Researcher: A phenylalanine on one of the target's helices offers its ring to the binder, with arginines close by. The target is a bacterial citrate lyase acyl carrier protein, and the binder is a 70-residue minibinder.

Target sequence: MKITKTGEAGREEKGDIYVKIEPASEGTGLKIDLTSSVERLYGERIRQTILDVLEEFGVEDAHVTAIDHGALDFVIRARVEAVLTYYSREEVSI

Starting binder: SPLKTFKKMLKIAKKLGLKDQEDQLKVAIEIFVEKRDKNPEKAEKFFKEAVDAFKDVLPPKERKKIEELQ

This is the structural model for those sequences.
């Protein structure tokens, strides 16, 4: 899956995660900038959850910005999936 | 109904003083409603994940109350 435009989902609110996914040049790979209120304890788990969804959708190159305020894993998955499904995929090239 | 179950879980979280879970459930309800409008099958899957996650933090008595709604 090629990311061709910036998309975002979620909010910077307690129990939620804000997710923005931006295009990146071919060969850049996946870059995740995470800020989390629980980053020291759960930061790697949150990053891996985001990565798992990106890999499931076949995203090879993207820049992800995530701002977490205690979202559960299934919320994180839902927010990333929403961005990929509705905002960041190449819709013009049907 | 999933919304009835979510409302029950929210009442339990409030009663037990589980503020973090209360915040998480409000977000889960918002996502469920949005998913239900776009894809009912995905919304049902999301609901089941939410119920499972919430049950894991409950005492046995309250967990059983949620299981009875399933």
């Amino acid at each position: 899956m090629k990311i061709t435009k910036t998309g975002e989902a979620g909010r910077e609110e307690k129990g939620d995660i804000y997710v923005k996914i931006e295009p990146a040049s071919e060969g850049t790979g996946l870059k995740i900038d995470l800020t989390s209120s629980v980053e020291r304890l759960y930061g790697e788990r949150i990053r891996q959850t985001i990565l798992d969804v990106l890999e499931e959708f076949g995203v090879e190159d993207a820049h992800v910005t995530a701002i977490d305020h205690g979202a559960l894993d299934f919320v994180i998955r839902a927010r990333v999936e929403a961005v990929l499904t509705y905002y960041s995929r190449e819709e013009v090239s049907i | 109904s999933p919304l009835k179950t979510f409302k029950k879980m929210l009442k339990i979280a409030k009663k037990l003083g589980l503020k973090d879970q209360e915040d998480q459930l409000k977000v889960a309800i918002e996502i469920f409603v949005e998913k239900r409008d776009k894809n009912p099958e995905k919304a049902e899957k999301f609901f089941k994940e939410a119920v499972d996650a919430f049950k894991d933090v409950l005492p046995p008595k309250e967990r059983k109350k949620i299981e009875e709604l399933q």

How do they fit together?

Modeller: Every structure and binding effect here is inferred by computation, and none is observed. That phenylalanine is the target's F74, surrounded by the binder's A28 on helix 2 and F46, E49, A50 and A53 on helix 3. Binder helix 2 also runs across the target from K14 to Y86. Each variant is compared with the baseline, the best design so far.

Researcher: What happens with D20N and I31M, both on binder helix 2?

Modeller: The variant ranks lower. Position 20 has no steady target contact either way. Methionine keeps I31's contacts with the target's V75 and R79 but loses A78, and the binder's E30 loses its salt bridge to R79. A branched side chain may fit better here, though D20N could also contribute.

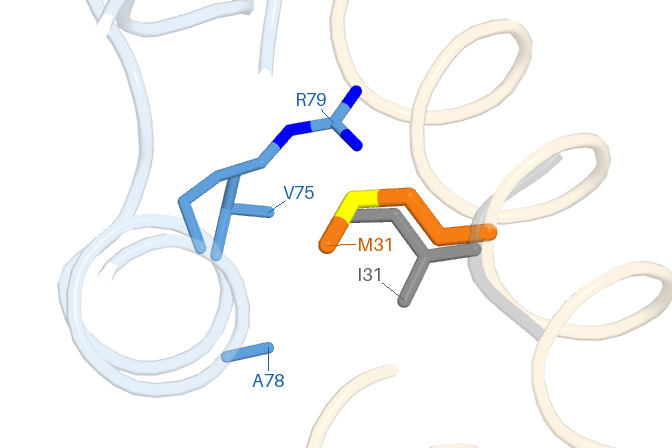
I31M beside V75, A78 and R79, with the old side chain gray, the new one orange and target residues blue. Each close-up shows one of several predicted models, with close polar atoms joined by dashes; the text goes by what most predictions agree on, which may be fewer bonds.

Researcher: And E30Y on helix 2 with A50V on helix 3?

Modeller: That pair is predicted to be severely damaging. Tyrosine only grazes the target's R11 and R79, where glutamate forms salt bridges. V50 still meets F74, but the binder's E49 no longer does. Lost charge pairing or crowding at the ring could be responsible.

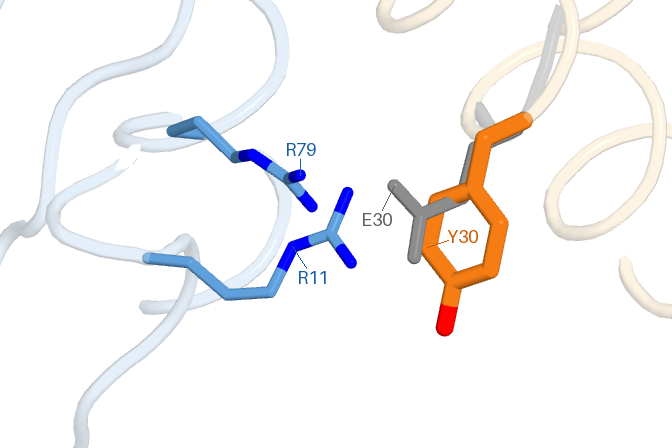
E30Y with the target's R11 and R79.

Researcher: How about D20F with K38S?

Modeller: It ranks far lower. K38, on helix 2, lies against the target's Y86, and serine loses that contact, probably because it is too short. F20 puts a hydrophobic ring where it finds no steady partner on the target, so either mutation may carry a cost.

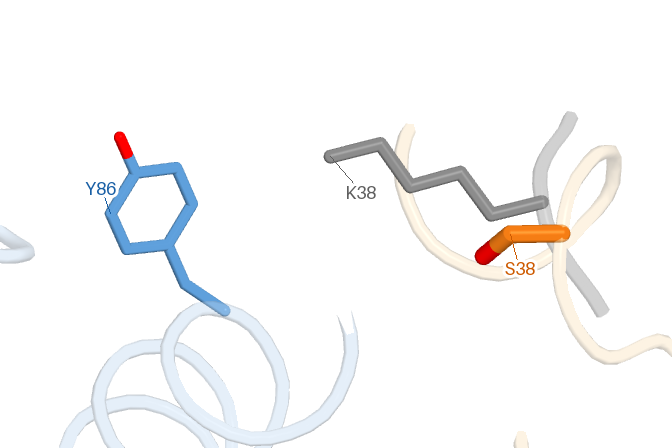
K38S with the target's Y86.

Researcher: What about F46H and A50V together on helix 3?

Modeller: They are predicted to be very damaging. In the baseline, F46 touches the target's F74 and A78, and A50 touches F74. The variant cannot be placed reliably on the target, so its contacts are unknown. A more polar ring and a bulkier neighbour may disrupt this hydrophobic patch.

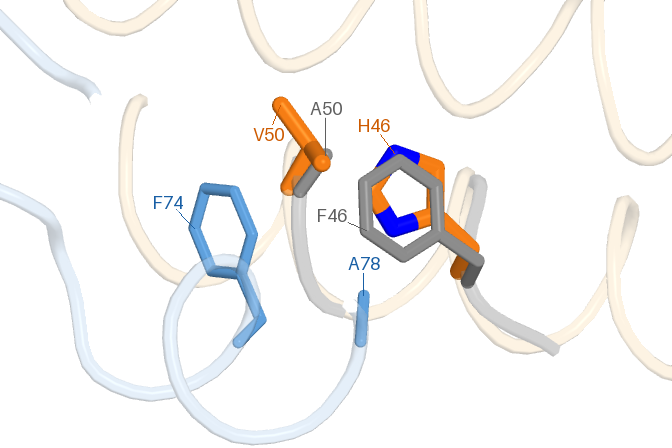
F46H and A50V with the target's F74 and A78.

Researcher: What do D23S and Q24H do on helix 2?

Modeller: This variant ranks higher and becomes the baseline. Serine keeps the contact with the target's K14, while histidine, like glutamine, rests against L72 and hydrogen-bonds to the G70 backbone. Elsewhere, the binder's D20 gains a salt bridge to K14, and V27 reaches V75. Removing D23's charge may free K14 to pair with D20, but neither mutation can be credited alone.

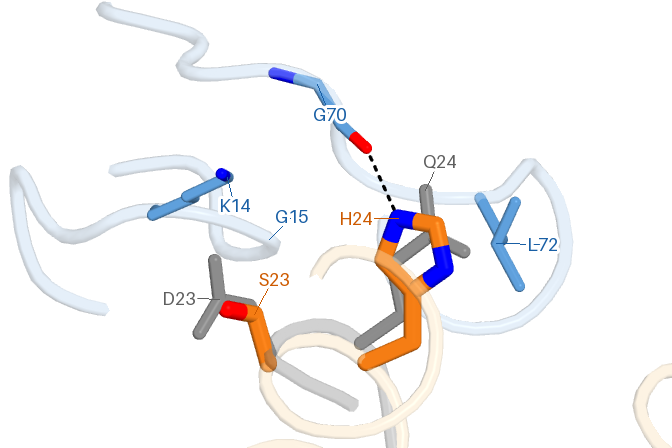
Q24H and D23S with the target's K14, G15, G70 and L72.

Researcher: Staying on that helix, what about A28G with K38Q?

Modeller: The result ranks much lower. Glycine gives up alanine's contact with the target's F74 and tends to destabilize helices. Glutamine still touches Y86 but lacks the hydrogen bond to Y87 that K38 makes in this baseline. Both losses could matter.

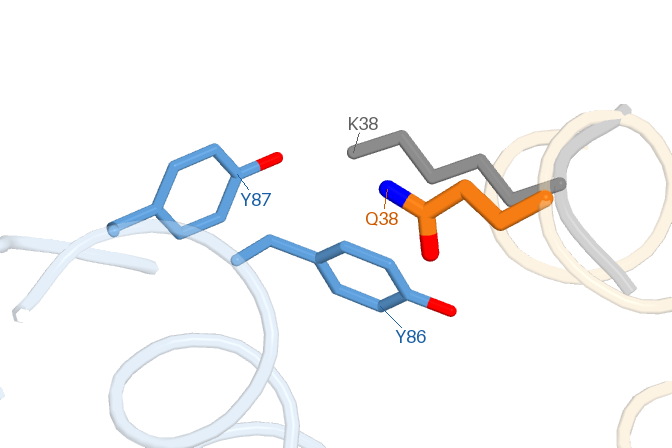
K38Q with the target's Y86 and Y87.

Researcher: And V27T by itself?

Modeller: It is predicted to be damaging. Threonine keeps valine's contacts with the target's G15, D16 and V75, and adds a hydrogen bond to the G15 backbone. Since their shapes are similar, I infer that the new bond does not repay the cost of burying a hydroxyl in place of a methyl.

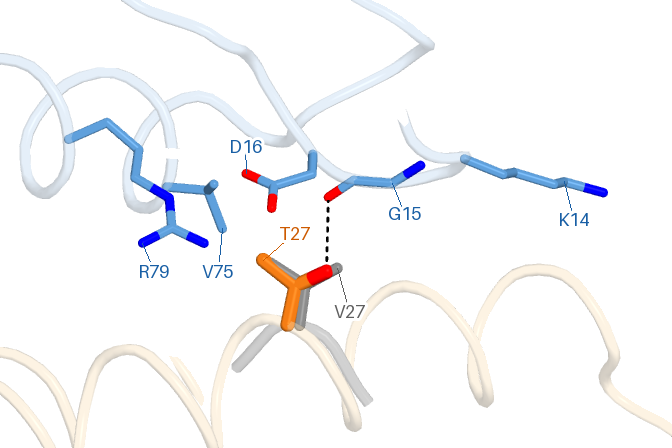
V27T with the target's K14, G15, D16, V75 and R79.

Researcher: How does K35L fare, farther along helix 2?

Modeller: It is predicted to be advantageous and is carried forward. K35 forms a salt bridge with the target's E81 in the starting design, but only brushes A78 and E81 in the baseline. Leucine has no steady target contact, so contacts do not explain the gain. It may support the binder's own helix.

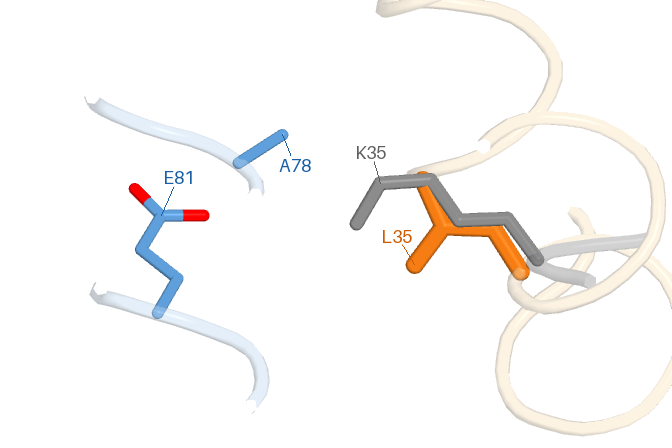
K35L with the target's A78 and E81.

Researcher: What about N39S in the loop and F54I on helix 3?

Modeller: They are predicted to be tolerated, with little change in rank, so the baseline stays. Either residue at 39 merely skims the target's Y86. I54 reaches F74, which F54 does not steadily contact, and the binder's A28 regains its contact with the ring. Meanwhile E49 loses both F74 and a salt bridge to the target's R77, perhaps offsetting those gains.

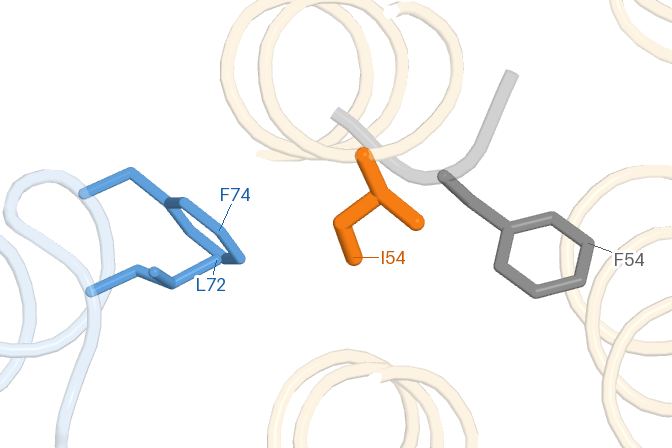
F54I with the target's L72 and F74.

Researcher: Suppose F54I is paired with T5V instead?

Modeller: That ranks about level with the baseline. Position 5, on helix 1, has no steady target contact before or after. I54 and A28 again pick up the target's F74, without an evident benefit.

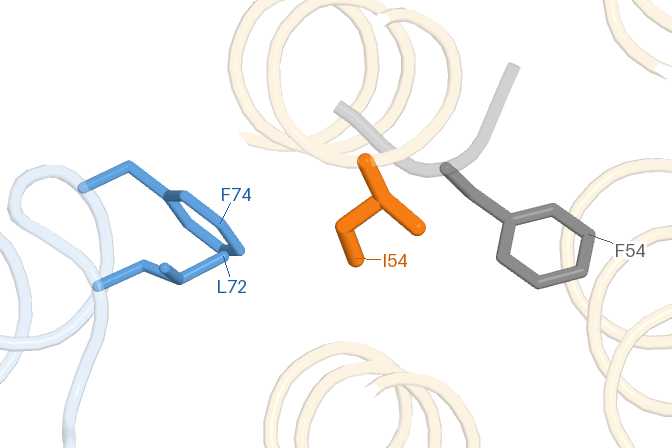
F54I beside L72 and F74 of the target.

Researcher: What does F46Y do alongside A50V?

Modeller: The variant ranks far lower. Tyrosine keeps the target's A78 but loses F74, as does the binder's E49, while V50 still touches the ring. A50V recurs in strongly damaging pairs, suggesting little room at 50, but the added hydroxyl at 46 could also be at fault.

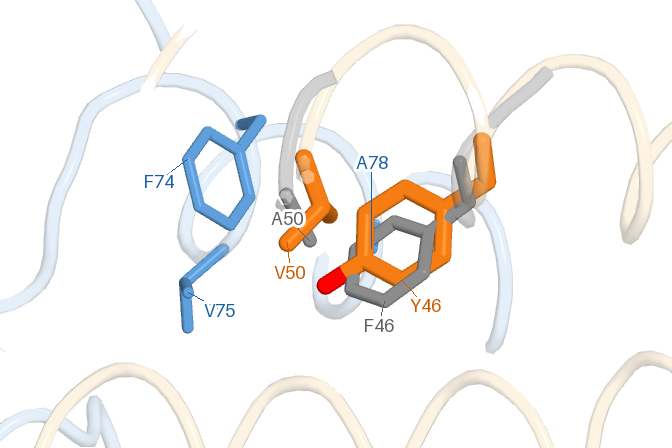
F46Y and A50V with the target's F74, V75 and A78.

Researcher: And the aromatic pair E34W and A50Y?

Modeller: Together they are predicted to be highly damaging. On helix 2, W34 trades glutamate's salt bridge to the target's R79 for contacts with A82, Y86 and Y87. It hydrogen-bonds to Y87, while the binder's K38 loses that bond. Y50 stays against F74. Crowding at 50 again fits, although tryptophan's effect cannot be separated.

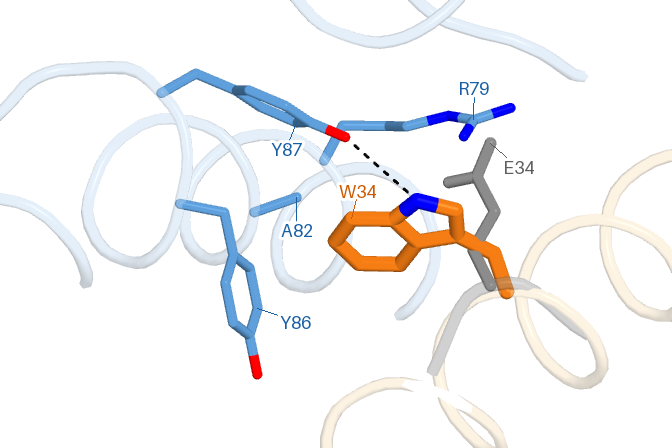
E34W with the target's R79, A82, Y86 and Y87.

Researcher: How about E34S with A53I?

Modeller: The rank is essentially unchanged. Serine loses the salt bridge to the target's R79. On helix 3, where A53 only grazes L72 and F74, isoleucine settles against F74, and the binder's F54 gains both. Either the bridge is dispensable or the added packing compensates.

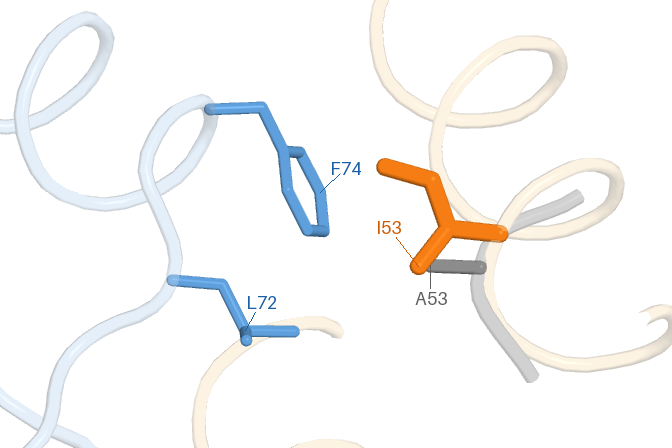
A53I with the target's L72 and F74.

Researcher: What does F54I do alone?

Modeller: It is predicted to be tolerated, with no clear gain. I54 and A28 gain contact with the target's F74 as the binder's E49 loses it, which looks like an even exchange. It also suggests that losing E49's contact is not enough to explain the earlier large drops.

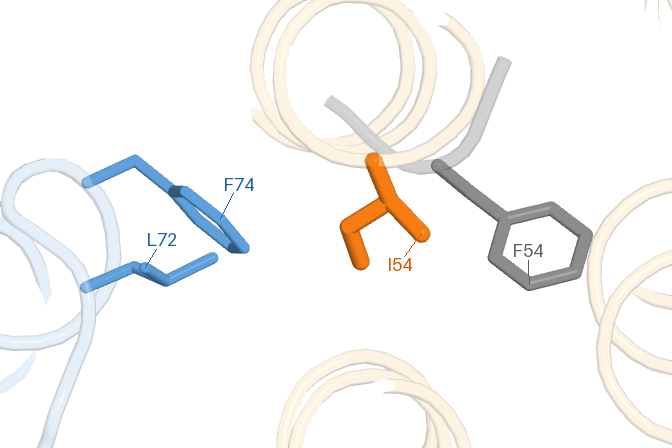
F54I near the target's L72 and F74.

Researcher: And E30M alone?

Modeller: It ranks about the same. Methionine loses the salt bridges to the target's R11 and R79 and only brushes D16 and R79. It also removes a negative charge near D16, so relieved repulsion may balance the loss. Missing bridges alone therefore seem unlikely to explain the drop for E30Y with A50V.

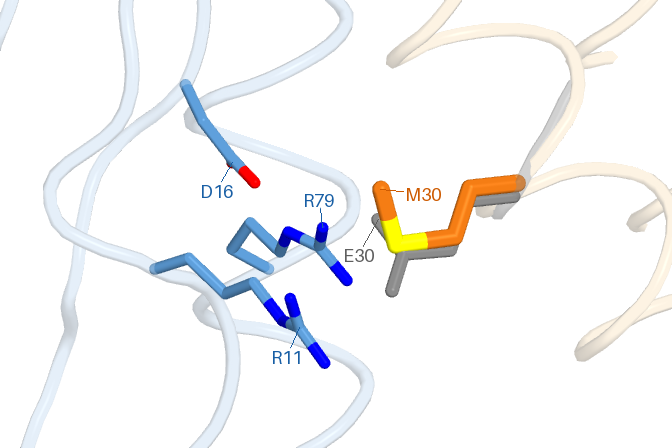
E30M with the target's R11, D16 and R79.

Researcher: What about N39L in the loop?

Modeller: That variant ranks lower. Leucine makes fuller contact with the target's Y86 than asparagine does, but the binder's K38 loses its hydrogen bond to Y87. Leucine may disturb the loop or its neighbour, whereas a small polar serine is tolerated alongside F54I.

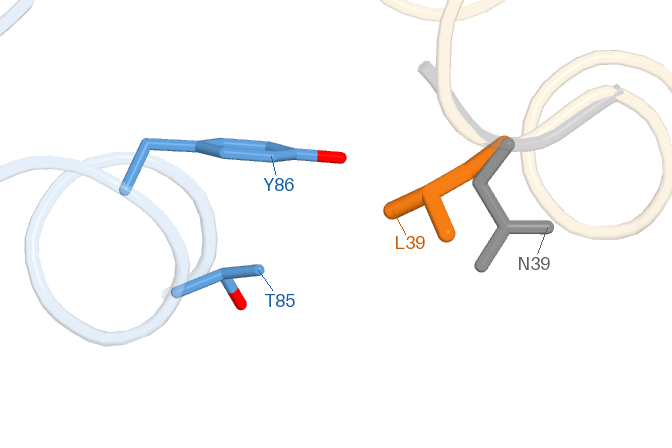
N39L with the target's T85 and Y86.

Researcher: How do S23W and A53V fare?

Modeller: They are predicted to be tolerated, leaving the rank much as it is. Tryptophan keeps serine's contact with the target's K14, though the binder's D20 loses its salt bridge there. Valine makes fuller contact with F74 than alanine does. Position 53 again appears to have spare room.

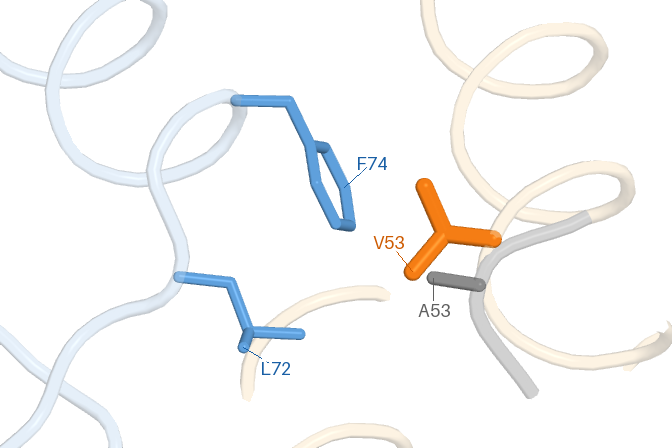
A53V with the target's L72 and F74.

Researcher: And H24N with F46I?

Modeller: This pair ranks roughly level too. Asparagine touches the target's L72, as histidine does in this baseline. Isoleucine keeps F74 but loses A78, while the binder's A28 gains F74 and K38 loses its bond to Y87. So position 46 need not be aromatic, and that bond alone may not explain the N39L result.

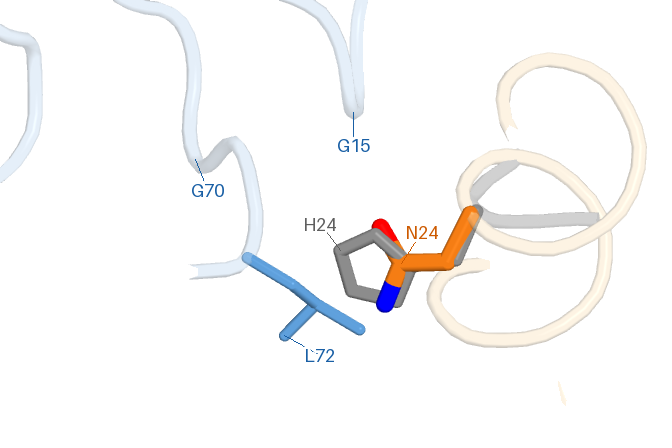
H24N with the target's G15, G70 and L72.

Researcher: Which design comes out best overall?

Modeller: The one carrying D23S, Q24H and K35L. It ranks higher than the start, and its interface is predicted with confidence.

Final binder: SPLKTFKKMLKIAKKLGLKDQESHLKVAIEIFVELRDKNPEKAEKFFKEAVDAFKDVLPPKERKKIEELQ

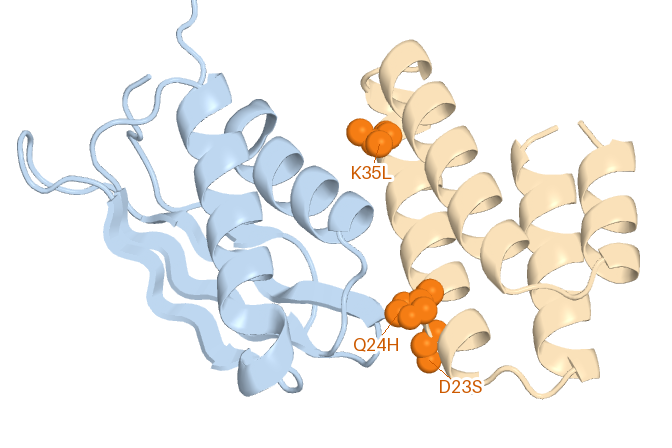
The whole final complex, with the target pale blue, the binder pale orange and side chains that differ from the start as orange spheres.

Researcher: What does this target want from a binder?

Modeller: The predictions favor hydrophobic cover for the target's F74, with phenylalanine or isoleucine at binder position 46 and alanine at 50. Along helix 2, they favor valine at 27 against G15, D16 and V75, isoleucine at 31 against V75, A78 and R79, and lysine at 38 beside Y86 and Y87. Serine at 23 with histidine at 24 suits the K14 and L72 end, and leucine is preferred to lysine at 35. The glutamates at 30 and 34 pair with target arginines but appear replaceable, and 53 and 54 accept branched hydrophobic residues.

The predictions disfavor threonine at 27 and leucine at 39, even though each adds contact. On evidence from paired mutations only, they also argue against bulk at 50, polar rings at 46, glycine at 28, methionine at 31 and shorter, uncharged side chains at 38.